User: The target is the non-heme iron oxygenase ferredoxin subunit.
Target sequence: MEPIAVAKVREIPPGHARVVVVAGRPVAVFNVDGTFYATDNTCLHRAGPIGEGFLEGDVITCPMHGWQYDVKSGQSFMNPAARLRTYRVLVEGDDVKIVP
Starting binder sequence: MIVVEKDGLRFIFEPLEGGKGLVIEVDEIEDGLKIEGVIIFQDKKKPPTLMIAIYDENKKKVLLKKKVPYTFENFEKLLEELRKFIEEYKKEQ

Co-folded model of the target and the binder:
Amino acid sequence: MEPIAVAKVREIPPGHARVVVVAGRPVAVFNVDGTFYATDNTCLHRAGPIGEGFLEGDVITCPMHGWQYDVKSGQSFMNPAARLRTYRVLVEGDDVKIVP
Amino acid sequence: MIVVEKDGLRFIFEPLEGGKGLVIEVDEIEDGLKIEGVIIFQDKKKPPTLMIAIYDENKKKVLLKKKVPYTFENFEKLLEELRKFIEEYKKEQ
Repeated sequence: MEPIAVAKVREIPPGHARVVVVAGRPVAVFNVDGTFYATDNTCLHRAGPIGEGFLEGDVITCPMHGWQYDVKSGQSFMNPAARLRTYRVLVEGDDVKIVP
Repeated sequence: MIVVEKDGLRFIFEPLEGGKGLVIEVDEIEDGLKIEGVIIFQDKKKPPTLMIAIYDENKKKVLLKKKVPYTFENFEKLLEELRKFIEEYKKEQ
């Protein structure tokens, strides 16, 4: 699958997240100290919008009911069996691109 | 489950599933809006972290979110900010 440009680097400053659409699906993109990560945006607890939550280091807290995930791996801190799909992120020039 | 009534709002506190903290919901907000949040307990000698948001169920969108150290004063200030936001949002509808 060809990478899809979803944002400019400057649009997602360090410590911030952004929800983008990748092949019709919502994907949360996180900037952790200059390194970008991406996961599905739908929280596995009760479908809250993860990318609209609270990013603290490499931990995202869903704004609905407070489940927390490691943005690098997608692993839930609240349920060992719950892991978000992650996406490969490429930075080419000033474009942030996601491999679907 | 703990129910607390304050300033005309009913707050529901429940243990955070799988974590150390409390989930906060505000009961009976009209027009498809919800105030939801979480208090995350920290290591010793740090106040818990309060994270709270106003969510529009119809648009499936967070309208406002705040993160503060959880103290009585910060909670009181945040409630007033949320109430004002909701009042202004309703006028625009």

Expert: Every structure and binding change discussed here is a computational prediction, not an experimental observation.

User: Does the binder bind the target better with Y55L, in strand 5?

Expert: Yes, it is predicted to bind better. Y55 rests against the target's loop residues P49 and M64. Leucine keeps M64 and trades P49 for P63, while the binder's K61 gains a salt bridge to target E52. A compact aliphatic side chain may suit this nonpolar patch better than a bulky phenol. This design becomes the incumbent, the best so far.

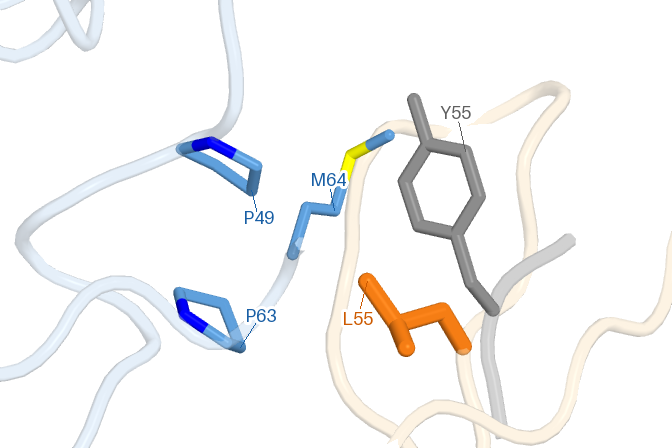
Y55L beside target P49, P63 and M64, with the old side chain gray, the new one orange and target residues blue. Each close-up shows one of several predicted models, with close polar atoms joined by dashes; the text goes by what most predictions agree on, which may be fewer bonds.

User: If I try L9K in strand 2, what outcome would you anticipate?

Expert: A predicted improvement. Neither leucine nor lysine holds a steady contact with the target. Elsewhere, the binder's E25 loses its hydrogen bond to target H65, and L55 leaves target P63. The contacts do not explain the gain, but L9K is carried forward.

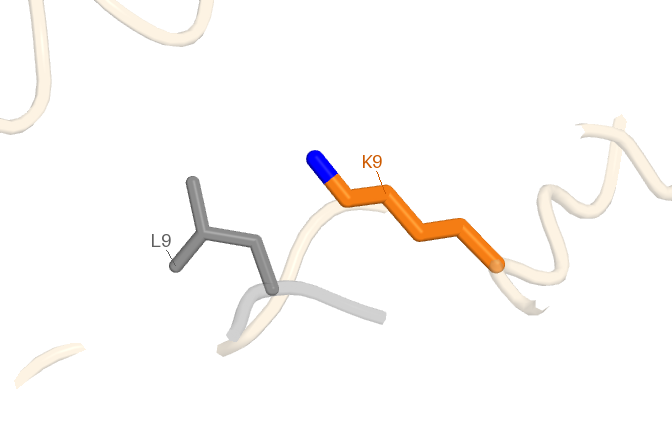
L9K, with the old binder laid onto the new pose and no target residue near enough to draw.

User: Identify the impact of F11I/I52M on binding strength.

Expert: Predicted binding strength increases. Binder position 11, in strand 2, has no lasting target contact either way, and position 52, in strand 5, only grazes target F54 before and after. However, the binder's E17 now meets target M78, and its E36 meets target M64. The effect may be indirect, and neither replacement can be credited alone. Both join the incumbent.

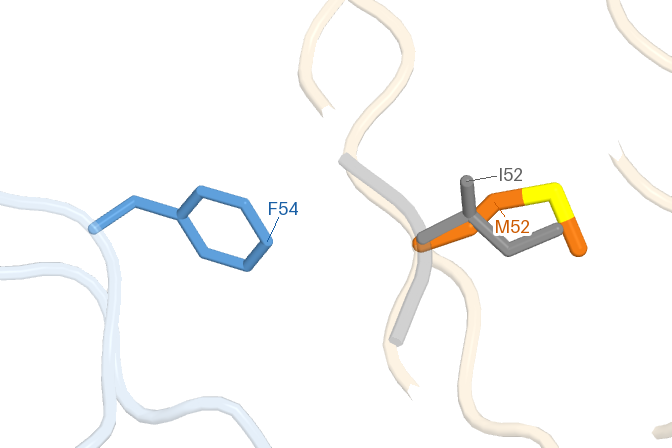
I52M near target F54.

User: True or false: relative to the incumbent, G18F/V62R would favor binding.

Expert: False; it is predicted to disfavor binding strongly. The binder's loop residue G18 only brushes target M78, but V62, in strand 6, sits against target E52 and P63 and makes a backbone hydrogen bond to E52. The variant has no reliable modelled placement, so its contacts are unknown. Either larger side chain could disrupt the fit. The incumbent stays.

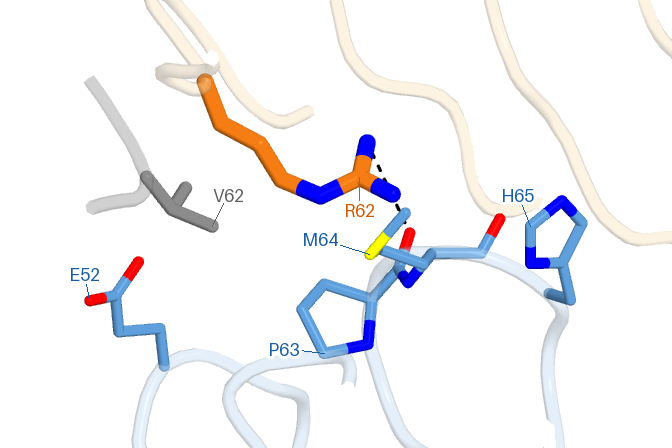
V62R with target E52, P63, M64 and H65.

User: Is binding better with V38T, in strand 4?

Expert: No, it is predicted to be worse, and valine stays. Both side chains lie against target G66. Threonine has nearly valine's shape but swaps a methyl for a hydroxyl, and it gains no hydrogen bond to the target. The likely cost is placing a polar group in close contact without a partner.

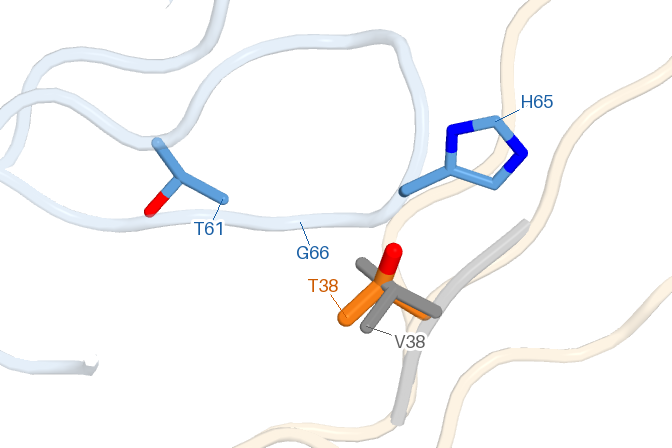
V38T near target T61, H65 and G66.

User: What would you expect from A53Y, in strand 5?

Expert: A decline in predicted binding, so it is dropped. Alanine scarcely reaches target F54, whereas tyrosine presses against both F54 and P63. Meanwhile the binder's E36 loses target M64. The ring may nudge the surfaces out of their fit, so added local contact need not improve the whole interface.

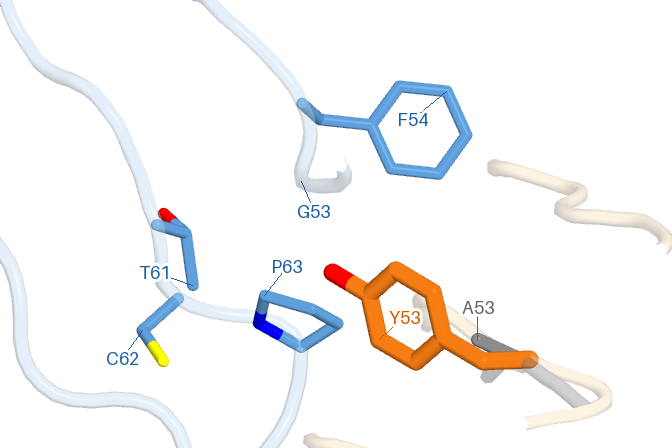
A53Y among target G53, F54, T61, C62 and P63.

User: How does M51H/K65Y affect binding strength?

Expert: Predicted strength falls sharply, and the pair is rejected. The binder's M51, in strand 5, spreads across target F54, E56 and T61. Its K65, in strand 6, hydrogen bonds to the backbone of target E52 and G53 while lying along F54. The variant's position on the target is uncertain. Rigid rings may be poor substitutes for these flexible chains, though the two effects cannot be separated.

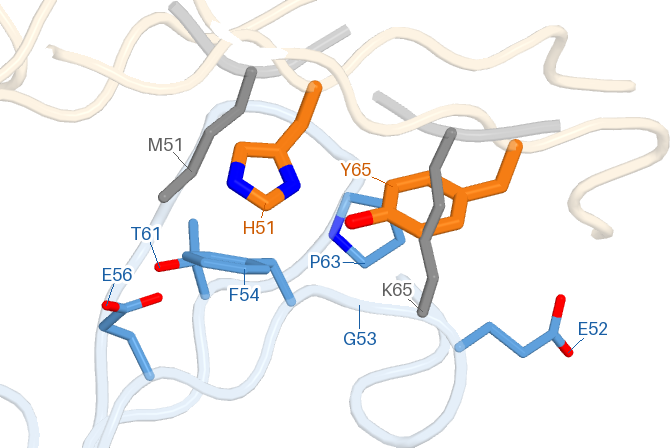
M51H/K65Y with target E52, G53, F54, E56, T61 and P63.

User: True or false: E17D, in a binder loop, would favor binding.

Expert: False; predicted binding is about the same. E17 hydrogen bonds to target H45 and W67 and nestles against W67 and M78. The shorter aspartate keeps everything except the H45 bond, which suggests that bond matters little here. The incumbent retains glutamate.

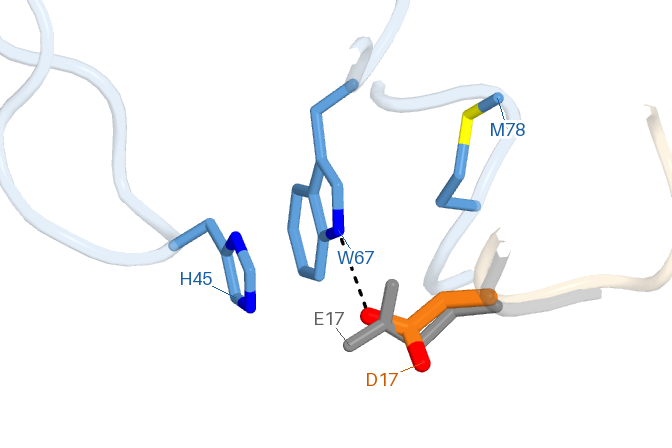
E17D beside target H45, W67 and M78.

User: Does the binder do better with E17R/K20R, both in that loop?

Expert: No, its modelled binding is worse. R17 gives up glutamate's hydrogen bonds to target H45 and W67, instead bonding to the M78 backbone and touching M78 and N79. R20 keeps lysine's contact with target M78, adds F77 and hydrogen bonds to Q68. These new contacts may not repay the loss at W67, but neither replacement is isolated. Neither is kept.

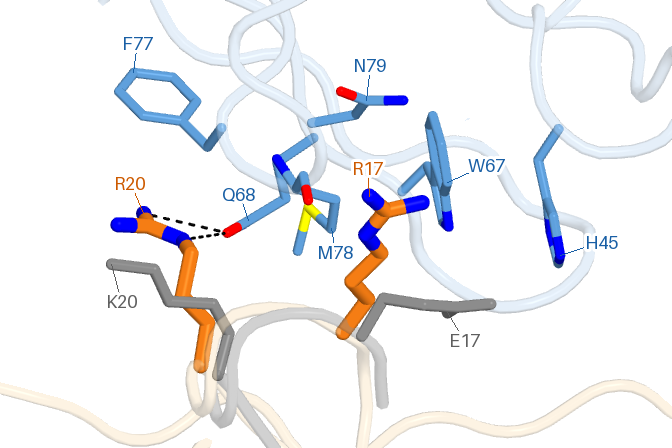
E17R/K20R with target H45, W67, Q68, F77, M78 and N79.

User: What would you anticipate for V62R/K65I, in strand 6?

Expert: A large predicted decline, leaving the incumbent in place. No dependable binding arrangement emerges. Isoleucine cannot supply K65's side-chain hydrogen bonds to the backbone of target E52 and G53, and arginine may be too long for valine's place against E52 and P63. Both variants containing V62R fare very poorly, but each carries another replacement.

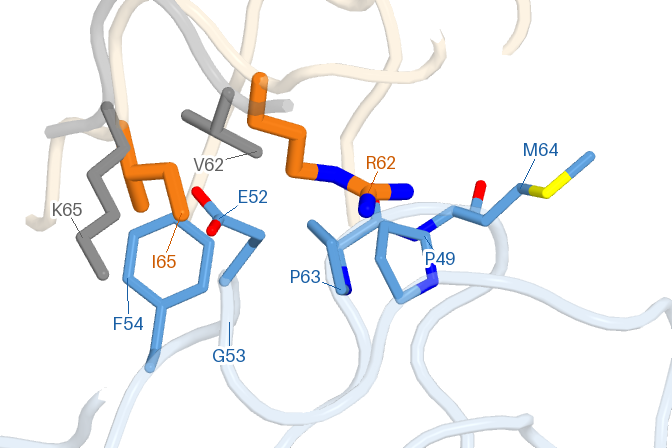
V62R/K65I, with the variant laid onto the earlier design's pose, near target P49, E52, G53, F54, P63 and M64.

User: Identify what E17H/K61V does to binding strength.

Expert: It greatly decreases the computed strength, so both are discarded. H17 loses glutamate's hydrogen bonds to target H45 and W67 and only skims W67 and M78. In strand 6, V61 cannot form lysine's salt bridge to target E52, and makes just glancing contact with it and P49. The binder's K20 also leaves target M78. Losing polar anchors at two separate patches plausibly loosens the interface.

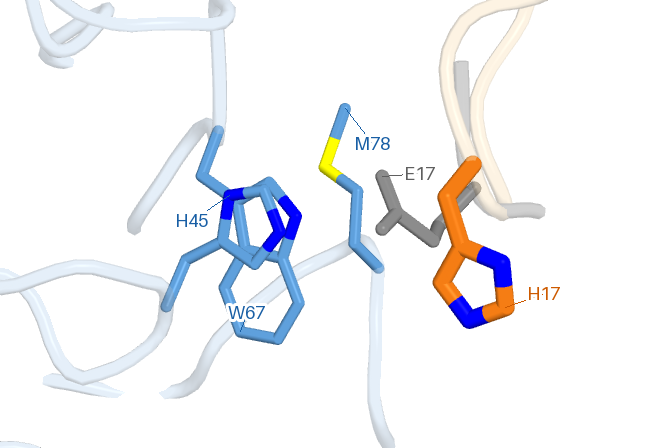
E17H near target H45, W67 and M78.

User: True or false: G18L/L78V would favor binding over the incumbent.

Expert: True, according to the prediction. Glycine at binder position 18 hardly touches target M78, while leucine settles against it, a natural pairing of nonpolar side chains. The binder's own position 78, in helix 1, has no steady target contact as leucine or valine. The new packing is the more obvious explanation, although a contribution from L78V cannot be excluded. Both are carried forward.

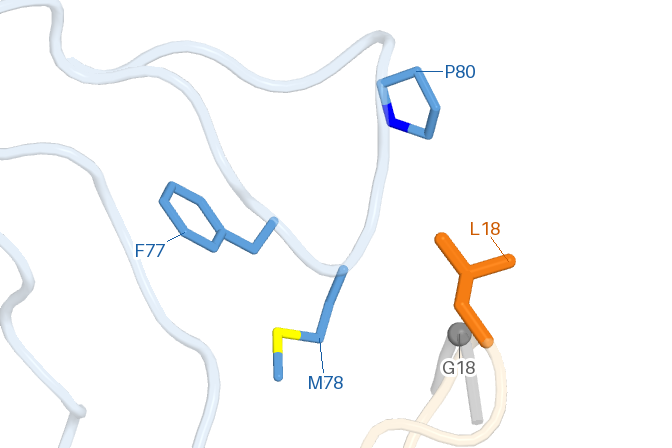
G18L beside target F77, M78 and P80.

User: Does L16I/L55S give better binding?

Expert: No, much worse in the prediction, and both leucines stay. The binder's loop residue L16 covers target G66 and M78, and L55 now lies against target P49 and M64. The variant cannot be placed with confidence. Serine offers little nonpolar surface, and isoleucine branches closer to the backbone than leucine, so either could undermine the packing.

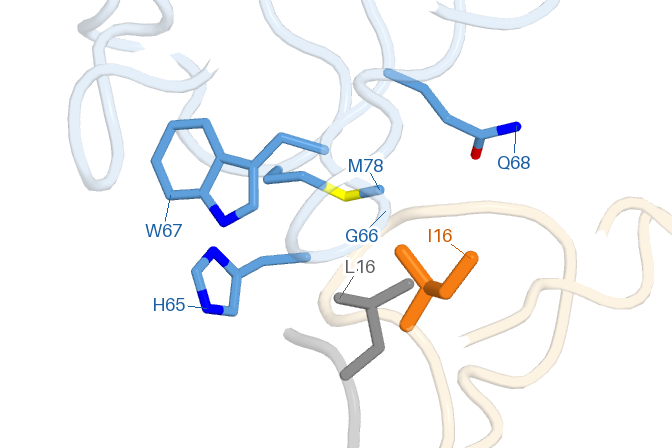
L16I with target H65, G66, W67, Q68 and M78.

User: And if I try L16F/K20L?

Expert: Expect a steep decline. F16 keeps leucine's contacts with target G66 and M78 and adds H65, but L20 makes only slight contact with M78, where lysine lay firmly. The binder's E17 also loses its hydrogen bond to target W67 and its packing against W67 and M78. The pair seems to unsettle the binder's loop, and it is not adopted.

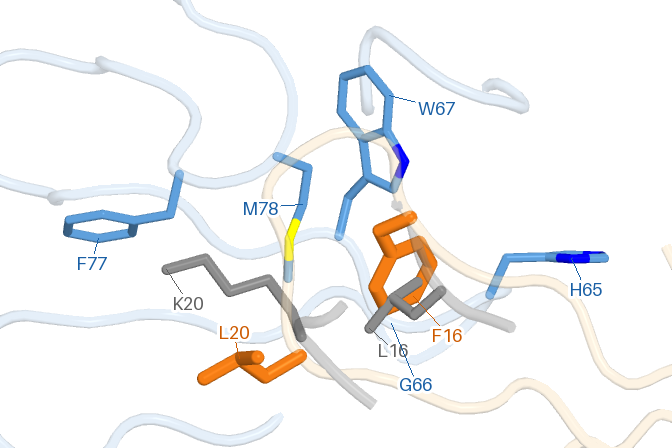
L16F/K20L near target H65, G66, W67, F77 and M78.

User: What is the impact of K60T, in strand 6?

Expert: Predicted binding strength decreases. K60 lies along target P49 and hydrogen bonds to the A47 backbone. Threonine loses that bond and merely grazes P49 and E52. The binder's K59 picks up target M64, but its L16 loses target M78 and its M51 loses target E56. Lysine's reach and terminal amine probably help seat the binder, and it stays.

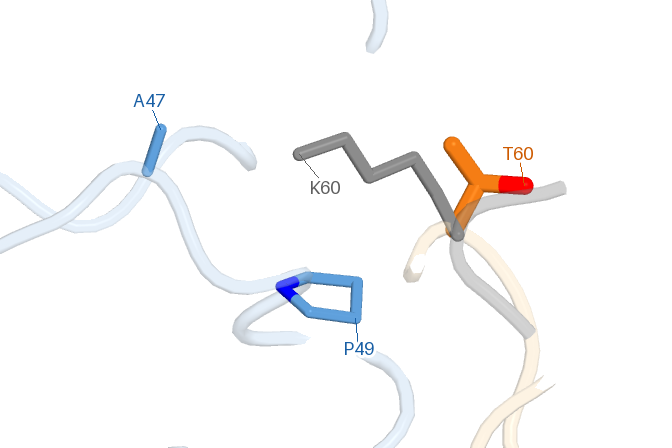
K60T beside target A47 and P49.

User: True or false: E17R/K60Q would favor binding.

Expert: False; it is expected to disfavor binding heavily. R17 loses glutamate's hold on target W67 and only brushes M78. Q60 still rests on target P49 but, like threonine, lacks the bond to A47. The binder's K20 loses target M78, and its K67 no longer packs against target E56. Both replacements remove hydrogen bonds, so both may contribute. The incumbent stands.

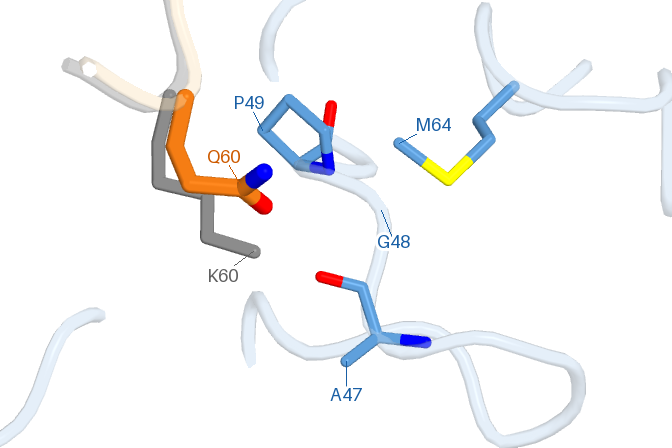
K60Q with target A47, G48, P49 and M64.

User: Is binding improved by I40V, in strand 4?

Expert: No, it is predicted to be worse. Isoleucine leans on target Q68, whereas valine, one carbon smaller, hardly reaches it. That extra carbon appears to provide useful packing, even against a polar residue. I40 remains.

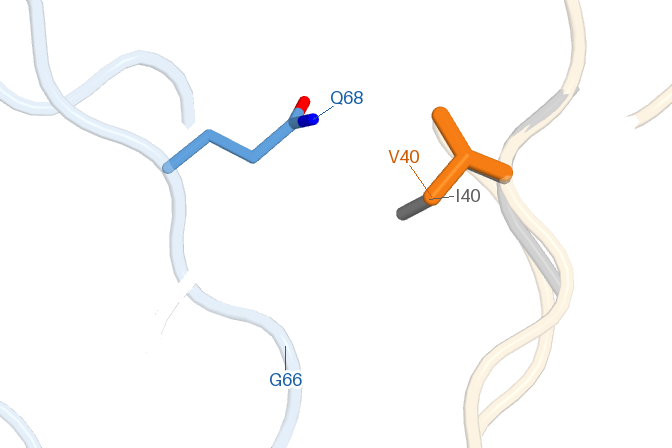
I40V near target G66 and Q68.

User: What outcome would you anticipate for E17R/E57F?

Expert: A large decline in modelled binding. R17 has no steady target contact, forfeiting those with W67 and M78. In another binder loop, F57 rests against target M64, which glutamate only skims. The binder's L55 gains target P63, but its K60 loses target P49. The added nonpolar contact apparently fails to offset the losses, and the pair is rejected. Every variant with E17R declines, though it never appears alone.

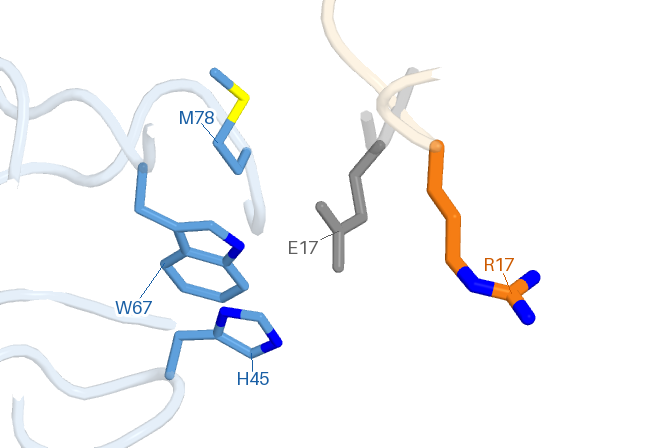
E17R with target H45, W67 and M78.

User: Which design is best overall, and what does this target want from a binder?

Expert: The best is the incumbent from the G18L/L78V round, carrying L9K/F11I/G18L/I52M/Y55L/L78V. It is predicted to bind far better than the start, with a confidently modelled interface.
Final binder sequence: MIVVEKDGKRIIFEPLELGKGLVIEVDEIEDGLKIEGVIIFQDKKKPPTLMMAILDENKKKVLLKKKVPYTFENFEKVLEELRKFIEEYKKEQ

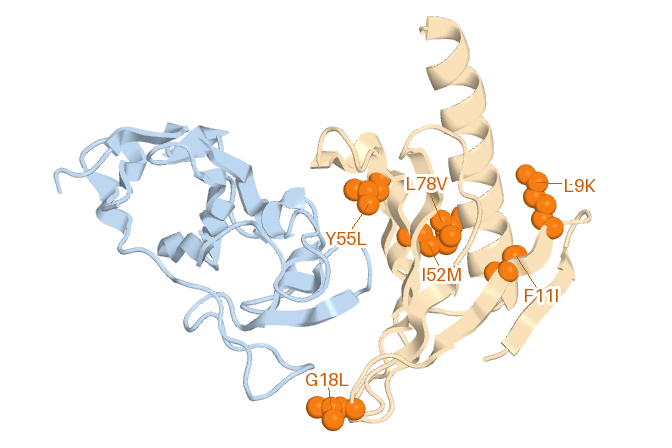
The whole final complex, with the target pale blue, the binder pale orange and side chains that differ from the start as orange spheres.

The predictions favor a binder loop that gathers around target M78, with leucines at 16 and 18 and lysine at 20. Position 17 does best with an acidic side chain that hydrogen bonds to target W67, either glutamate or aspartate.

Along the binder's strands, they favor nonpolar side chains of fitting size: V38 on target G66, I40 on Q68, M51 across F54, E56 and T61, L55 on P49 and M64, and V62 against E52 and P63. The binder's V23 and E36 add packing against target H65 and M64.

Strand 6 supplies lysines, whose long chains end in a charged hydrogen-bond donor. K60 reaches the target's A47 backbone and K65 its E52 and G53 backbone, while K61 and K67 form salt bridges with target E52 and E56.

Single replacements argue against a hydroxyl at binder position 38, a large ring at 53, and shorter side chains at 40 and 60. With less certainty, since the evidence comes from pairs, the predictions disfavor arginine or histidine at 17 and disturbing L16, K20, M51, L55, K61, V62 or K65.